# Reshaping a nanobody against a WYL domain-containing protein

The starting design was a 113-residue nanobody that could not be placed with confidence anywhere on its target, a WYL domain-containing protein from an Armatimonadota bacterium. The target sequence may represent just one domain of that protein.

Target: MDFEKLDRELDKGKKIAVTYEYPSTIRDKATGSIYRQRTDELLDVAPERKRLFVRYKGKTPIWIEAYEVIRIEGMESKS

Starting nanobody: DVQLVESGGGLVQPGGSLRLSCAASESTFRNKVMAWYRQGPGEQRELVAVIEKDGGAVYADSVKGRFTISRDNAKNMVYLLMSNLRPEDTAVYYCNRLWKDPWGQGTQVTVSS

Predicted structure:
């Protein structure tokens, strides 16, 4: 993950989407915890802590760990 | 260059209140998440409160309900209103982006009778 590139794109006001794994509140009895994927807007990065700050469900800012990230992409509309 | 100036610390009695201020450069502040941290004697620097560019805030459990972070984007200012202060809130308080060098000098808060 290139934190400096993400920081520069955020400085420019770019909208960035982060897809990451998070634990479900529902446990699978066969496999233990169930992990789901979620896509939220990137608010900032903390490279020295290996964390990202996202707007969970468009409302609540939360931390996620860099190792929970699956994919990062721009939030450009089609047209 | 120093781009962060914390102020507003002092000596206060338990149960008292203080308002900390942080002046930041526009390049440090604009479009960024800003935060307050504190470092007690012999302790690691810890995150206290975070505020994103549109005003959403997150607090450490130890200060939730007692501290309020706010920002003034027109003035590049961040504030921390501390209420119902306890001796364990005694620390040097720092304002910054999310764990980015360099740091300001901080402002000392001492809660003692």
């Amino acid at each position: 993950m290139d934190f400096e590139k993400l920081d520069r794109e955020l400085d420019k006001g770019k909208k960035i989407a982060v897809t990451y794994e998070y634990p479900s509140t529902i446990r699978d009895k066969a496999t233990g915890s169930i992990y789901r994927q979620r896509t939220d807007e990137l608010l900032d990065v903390a490279p020295e802590r290996k964390r990202l700050f996202v707007r969970y469900k468009g409302k609540t800012p939360i931390w996620i760990e860099a190792y929970e990230v699956i994919r990062i992409e721009g939030m450009e509309s089609k047209s | 260059d120093v781009q962060l100036v914390e102020s507003g610390g002092g000596l206060v009695q338990p149960g008292g209140s203080l308002r900390l201020s942080c002046a930041a450069s526009e390049s440090t502040f604009r479009n960024k998440v800003m935060a307050w941290y504190r470092q007690g004697p012999g302790e690691q620097r810890e995150l206290v409160a975070v505020i994103e560019k549109d005003g959403g805030a997150v607090y450490a459990d130890s200060v939730k309900g007692r501290f309020t972070i706010s920002r003034d984007n027109a003035k590049n200012m961040v504030y921390l209103l501390m209420s119902n202060l306890r001796p364990e809130d005694t620390a040097v308080y720092y304002c910054n982006r999310l764990w980015k060098d360099p740091w300001g000098q901080g402002t000392q808060v001492t809660v003692s009778s």

All structures and outcomes here were computed, not measured. Each variant was compared with the baseline, meaning the best design up to that point. Residues are numbered sequentially along each chain, without an antibody numbering scheme.

## Asn31→Asp

This change put a negative charge in the binder's CDR1, where Asn31 had no contacts that could be trusted. Introducing it lowered the predicted affinity for the target. The variant had no reliable placement either, so there was no structural explanation, and Asn31 stayed.

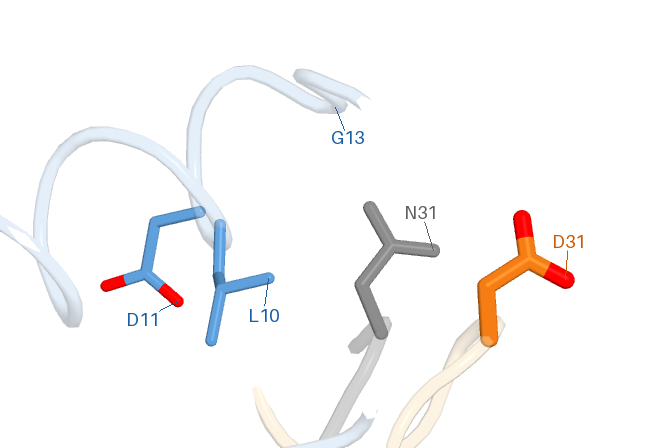
Asn31→Asp near target Leu10, Asp11 and Gly13, with the old side chain in gray, the new one in orange and target residues in blue. Only one of the repeated predictions is pictured each time, with dashes for its possible hydrogen bonds; some don't hold up in repeat predictions, and the text doesn't count them.

## Asp54→Tyr

In CDR2, a short acid with no assignable partner was exchanged for an aromatic ring. Under this change, the modelled interface became far stronger, and the nanobody settled into a defined pose.

Tyr54 hydrogen-bonded to target Glu41 and lay against Glu41, Leu43 and Arg55, all on the target's strands. Tyrosine probably suited this mixed patch because it offered both a broad packing surface and a hydrogen-bond donor, whereas aspartate would have faced a like charge in Glu41. This variant became the baseline.

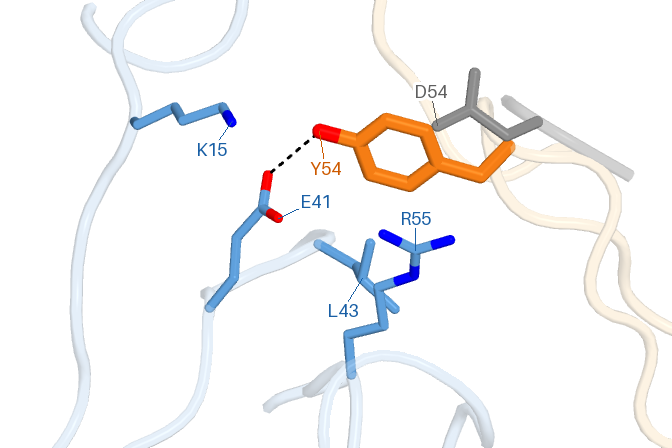
Asp54→Tyr beside target Lys15, Glu41, Leu43 and Arg55.

## Glu52→Asp

Binder Glu52 rested against target Leu43, Phe53 and Pro61, and aspartate shortened it by one methylene. When the change was introduced, the predicted complex was about as tight as before.

Asp52 kept Leu43 and Pro61 but lost Phe53. Elsewhere, binder Lys32 reached target Leu10 and binder Arg97 paired with target Asp44, while binder Asn31 lost its hydrogen bond to the backbone of target Asp11. Gains and losses may have cancelled, and the baseline was unchanged.

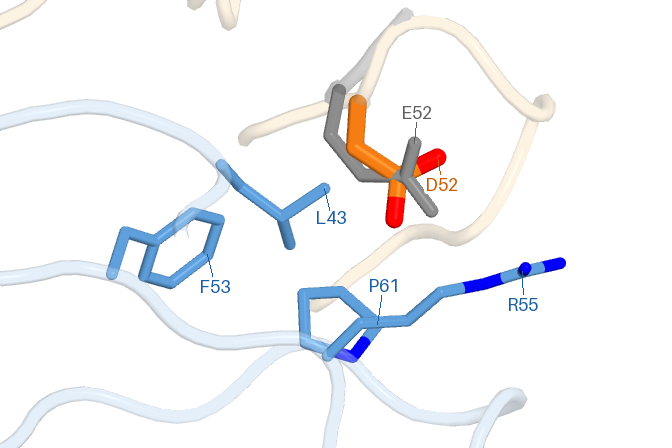
Glu52→Asp beside target Leu43, Phe53, Arg55 and Pro61.

## Ala57→Ile

Ala57 in CDR2, which only grazed target Pro61, was replaced with a larger, β-branched side chain. The predicted verdict was greatly reduced binding, and the nanobody lost its defined pose. So slight a contact hardly explained the loss, though the added bulk may have disturbed the loop itself. Alanine was retained.

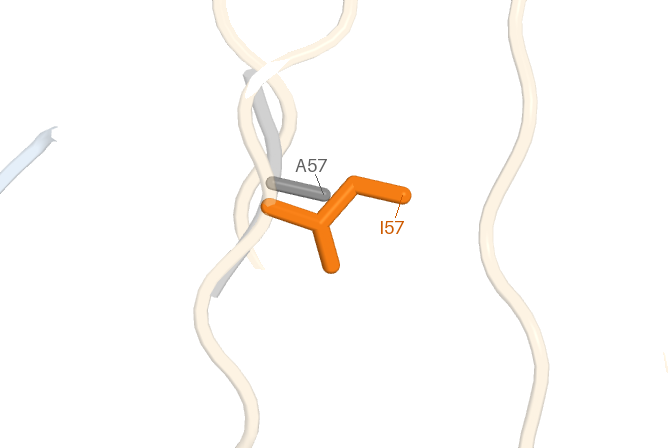
Ala57→Ile, with no target residue near enough to be drawn.

## Tyr54→Asp/Ala57→Thr

This variant removed the binder's ring from target Glu41, Leu43 and Arg55 and also enlarged the alanine beside target Pro61. Introducing the pair sharply lowered the predicted affinity and left no dependable pose. The return to the starting aspartate could have been enough by itself, so the threonine could not be judged separately. Neither change was kept.

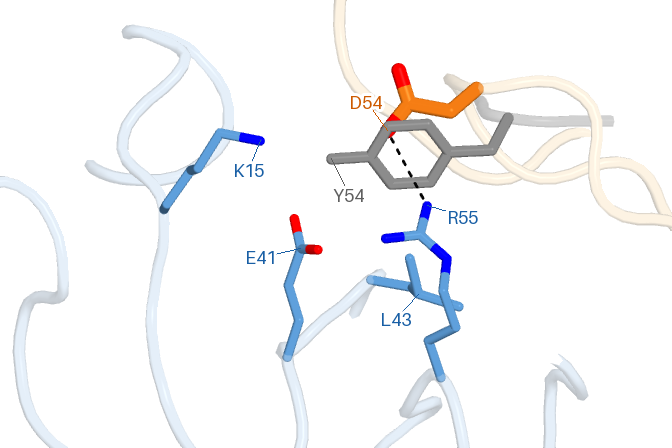
Tyr54→Asp beside target Lys15, Glu41, Leu43 and Arg55.

## Trp99→Tyr

In CDR3, Trp99 lay against Arg49 in a helical part of the target. With tyrosine in its place, the modelled interface became weaker.

The smaller ring only brushed Arg49. Three other interactions also disappeared: the backbone hydrogen bond from binder Val33 to target Asp44, the salt bridge from binder Arg97 to target Asp7, and the packing of binder Leu98 against target Ala46. Losing the indole apparently shifted contacts well beyond its own site, and the baseline kept Trp99.

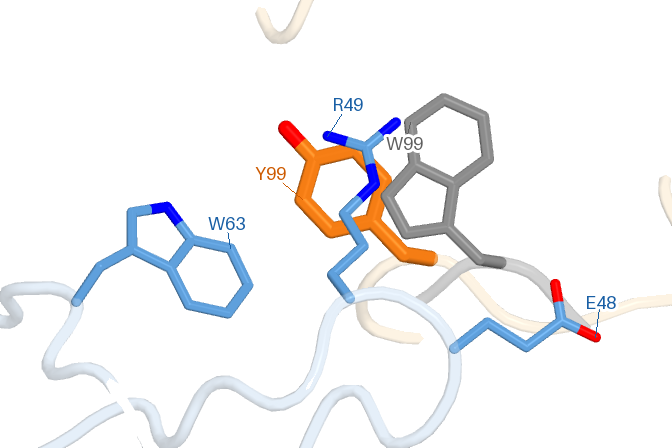
Trp99→Tyr near target Glu48, Arg49 and Trp63.

## Tyr54→Glu

Here a flexible acid replaced the binder tyrosine that covered target Glu41, Leu43 and Arg55. When it was introduced, the predicted complex was weaker.

Binder Glu54 and Glu52 both formed salt bridges with target Arg55, but the ring's packing and hydrogen bond were gone, and Glu52 left target Phe53. Surface ion pairs compete with water, which may be why they did not repay the lost packing. Tyr54 stayed.

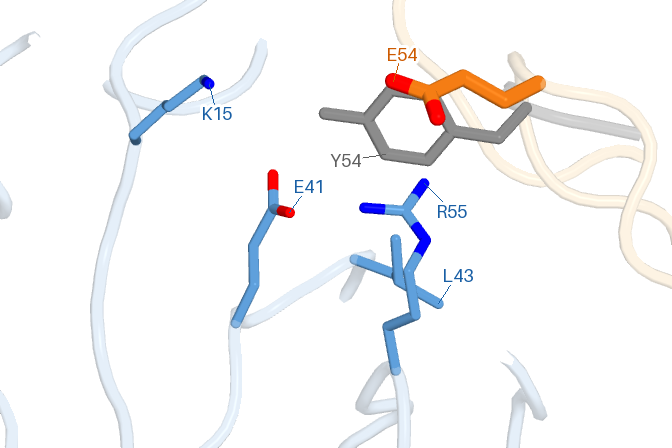
Tyr54→Glu beside target Lys15, Glu41, Leu43 and Arg55.

## Asn31→Ser

In the baseline, binder Asn31 hydrogen-bonded to the backbone of target Asp11. The computed verdict on serine was much poorer binding, with no reliable pose. Serine can also donate a hydrogen bond, but it is shorter and perhaps could not reach the same backbone. The change was dropped.

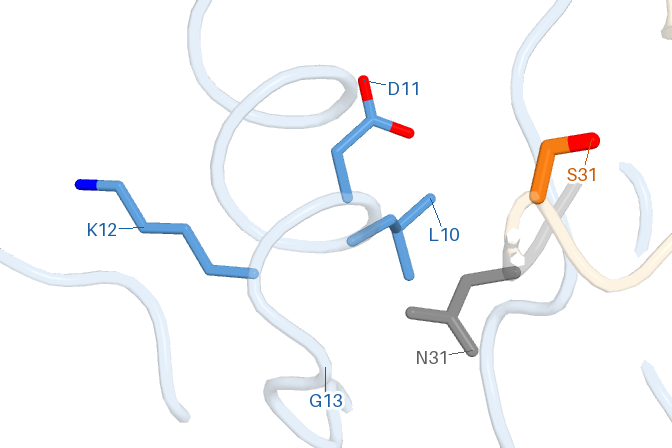
Asn31→Ser near target Leu10, Asp11, Lys12 and Gly13.

## Lys53→Arg

Lys53 in CDR2 made only glancing contact with target Glu41, and arginine preserved its charge. Introducing the change greatly lowered the predicted affinity, and the placement became uncertain. The old contact did not account for this, although the broader guanidinium group may have been harder to fit. Lysine remained.

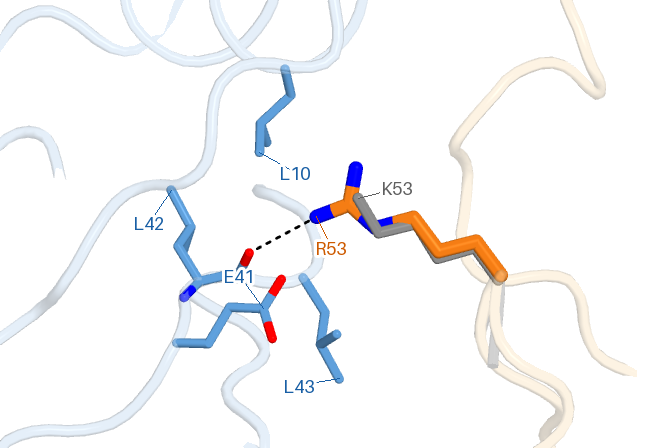
Lys53→Arg near target Leu10, Glu41, Leu42 and Leu43.

## Asn31→Ala

Alanine removed the binder amide that bonded to the backbone of target Asp11. Under this change, the modelled interface became far weaker and no clear pose survived, so Asn31 was kept. Aspartate, serine and alanine had each fared worse than asparagine, suggesting that the position needed a hydrogen-bond donor with sufficient reach.

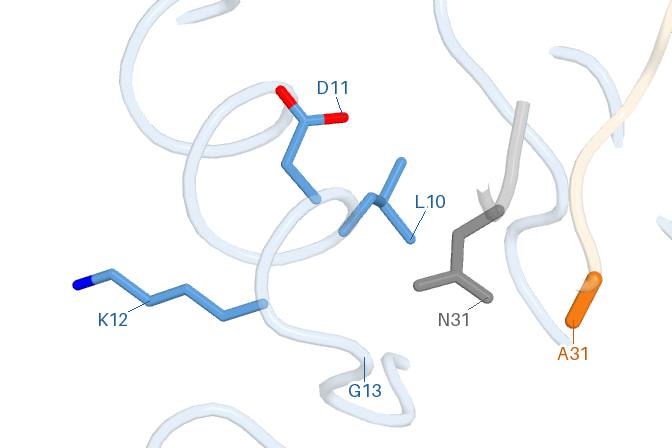
Asn31→Ala near target Leu10, Asp11, Lys12 and Gly13.

## Val58→Asn

Val58 in CDR2 sat against target Phe53 and Pro61. When asparagine was introduced, the predicted complex was much weaker and its geometry unreliable. A likely reason was that an amide would have to shed water against two nonpolar rings without gaining a good hydrogen-bond partner. The baseline kept its valine.

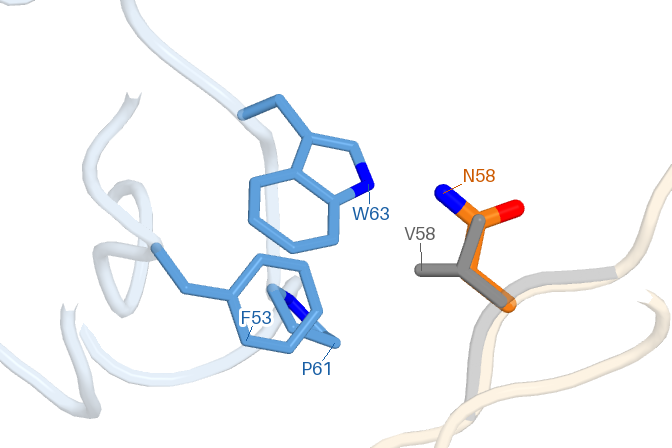
Val58→Asn, overlaid on the earlier design's pose, with target Phe53, Pro61 and Trp63.

## Val58→Ile/Leu98→Ile

Two hydrophobic binder residues changed together: Val58, on target Phe53 and Pro61, and Leu98 in CDR3, on target Asp44, Ala46 and Trp63. The predicted verdict was reduced binding.

Ile58 held both of its partners, but Ile98 kept only Trp63, and binder Arg30 lost a hydrogen bond to the backbone of target Asp11. Moving the branch point at position 98 may have spoiled the fit, though neither change was tested alone. Both were discarded.

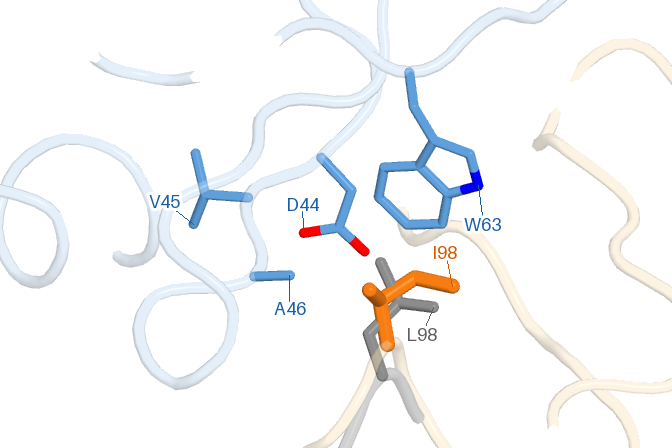
Leu98→Ile beside target Asp44, Val45, Ala46 and Trp63.

## Val33→Arg

Val33 in CDR1 nestled against target Asp44 and Phe53, with its backbone hydrogen-bonded to Asp44. Introducing arginine lowered the predicted affinity severely, and the nanobody could no longer be placed with confidence. Despite the nearby acid, a backbone this close to the target probably left no room for a long charged side chain. Val33 stayed.

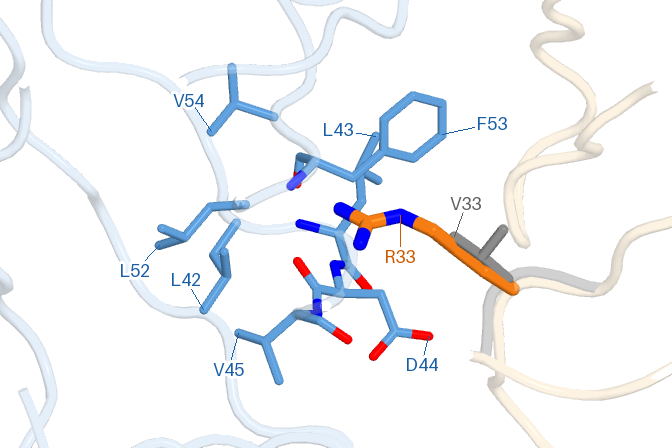
Val33→Arg, overlaid on the earlier design's pose, with target residues including Leu43, Asp44, Val45 and Phe53.

## Arg97→Met

Arg97 in CDR3 formed a salt bridge with Asp7 on a target helix, and methionine kept much of its length without the charge. Under this change, the modelled interface became far weaker, with no trustworthy pose. The positive charge seemed important for holding CDR3 against this acidic region, and arginine was retained.

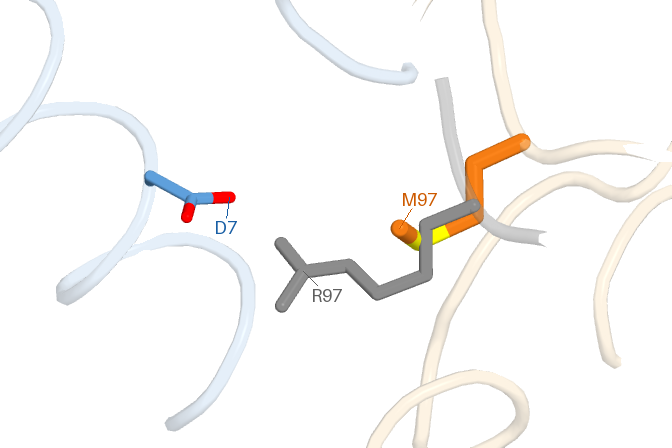
Arg97→Met near target Asp7.

## Lys32→His/Trp99→Tyr

Lys32 in CDR1 made salt bridges with target Asp7 and Asp11 and a hydrogen bond to the Asp7 backbone, while binder Trp99 lay on target Arg49. When histidine and tyrosine were introduced together, the predicted complex was tighter.

His32 hydrogen-bonded to target Asp11 and Asp44 and packed against Asp44, linking a helix to a strand. Tyr99 now sat against Arg49, although binder Arg30 lost its bond to the Asp11 backbone. Since Trp99→Tyr alone had hurt the same baseline, the histidine appeared to make the difference, perhaps because a rigid ring bridged the two acids well. It was never tested alongside Trp99. Both changes entered the baseline.

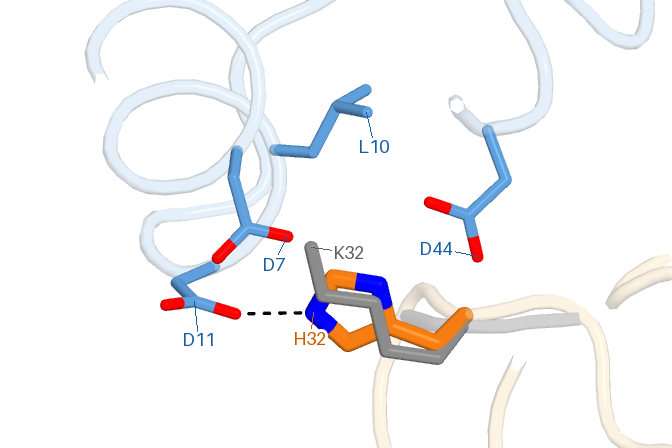
Lys32→His among target Asp7, Leu10, Asp11 and Asp44.

## Glu52→Asp alongside His32 and Tyr99

Binder Glu52, still touching target Leu43, Phe53 and Pro61, was shortened again in the new background. This time the predicted verdict was improved binding.

Asp52 touched only Leu43, but packing grew elsewhere, with binder Thr28, His32 and Leu98 reaching target Asp11, Leu10 and Phe53, respectively. The shorter side chain may have let the altered CDR1 and CDR3 settle closer, which would explain why the same change had been neutral earlier. Asp52 was carried forward.

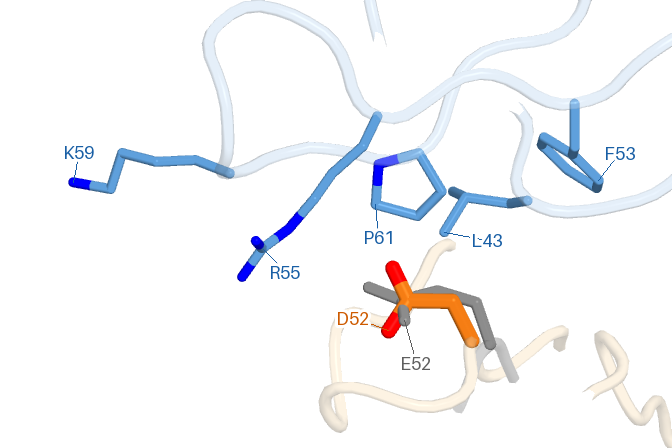
Glu52→Asp beside target Leu43, Phe53, Arg55, Lys59 and Pro61.

## Asp52→Pro

Proline replaced the binder aspartate that rested on target Leu43. Introducing it lowered the predicted affinity by a wide margin.

Pro52 touched target Leu43 and Pro61, and binder Tyr54 gained a backbone hydrogen bond to target Arg55. However, binder Lys53 lost the salt bridge it had by then formed with target Glu41, and binder Thr28 and His32 lost their packing against target Asp11 and Leu10. Proline's constrained backbone may have reshaped CDR2 and tilted the nanobody. Asp52 stayed.

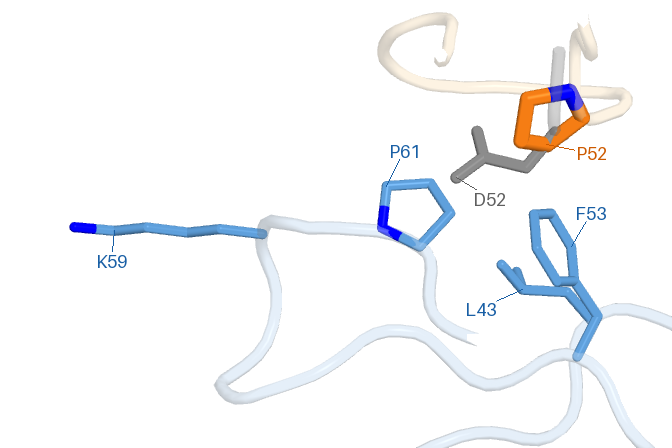
Asp52→Pro beside target Leu43, Phe53, Lys59 and Pro61.

## Ala57→Ser

This change added a hydroxyl to the binder alanine that skimmed target Pro61. Under it, the modelled interface became neither clearly stronger nor weaker. Ser57 made the same marginal contact, and its small size probably explained why it was tolerated where isoleucine was not. The baseline kept Ala57.

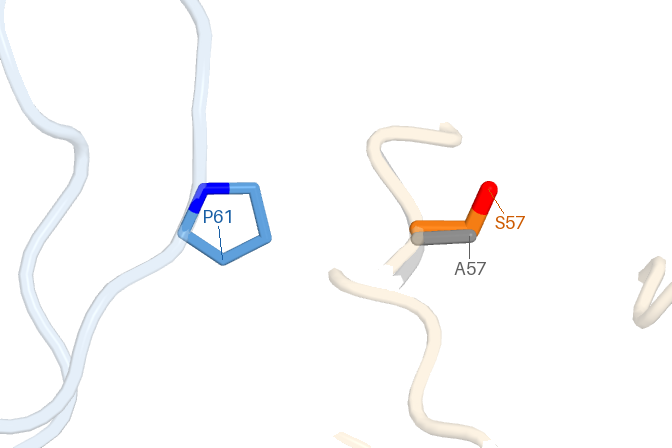
Ala57→Ser near target Pro61.

## Lys32→His/Glu52→Asp/Asp54→Tyr/Trp99→Tyr

The best design overall carried these four changes. It was predicted to bind far better than the starting nanobody, although confidence in its modelled interface was only moderate.

Final nanobody: DVQLVESGGGLVQPGGSLRLSCAASESTFRNHVMAWYRQGPGEQRELVAVIDKYGGAVYADSVKGRFTISRDNAKNMVYLLMSNLRPEDTAVYYCNRLYKDPWGQGTQVTVSS

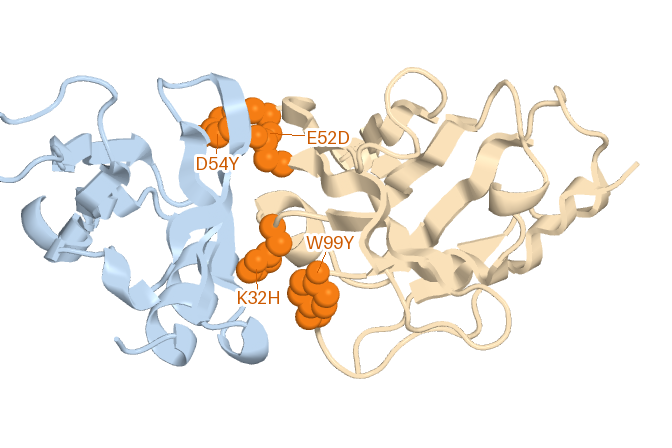
The whole final complex, with the target in pale blue, the binder in pale orange and the side chains that differ from the start as orange spheres.

## What the predictions favored

On the target's strands, the predictions favored well-fitted packing. Binder position 54 did best as tyrosine, covering target Glu41, Leu43 and Arg55, with binder Lys53 pairing with Glu41. Binder Val33, Val50, Val58 and Leu98 supplied aliphatic side chains for the patch around target Phe53, Pro61 and Trp63. Position 99 offered an aromatic ring to target Arg49, with tyrosine succeeding only in the company of His32. In that same background, position 52 preferred the shorter aspartate.

The acidic region formed by target Asp7, Asp11 and Asp44 called for hydrogen-bond donors and positive charge. The binder answered with the amide of Asn31, the ring of His32, the backbone of Val33, and salt bridges from Arg97 and Lys100. Binder Asp101 remained close to target Glu48, a possible repulsion that went untested.

In the binder, the predictions argued against acids at 54, shorter or acidic residues at 31, arginine at 33 or 53, proline at 52, bulk at 57, a polar amide at 58, paired isoleucines at 58 and 98, and loss of the charge at 97. A new local contact was not enough when others were lost for it, and the favored design kept all three CDRs seated together.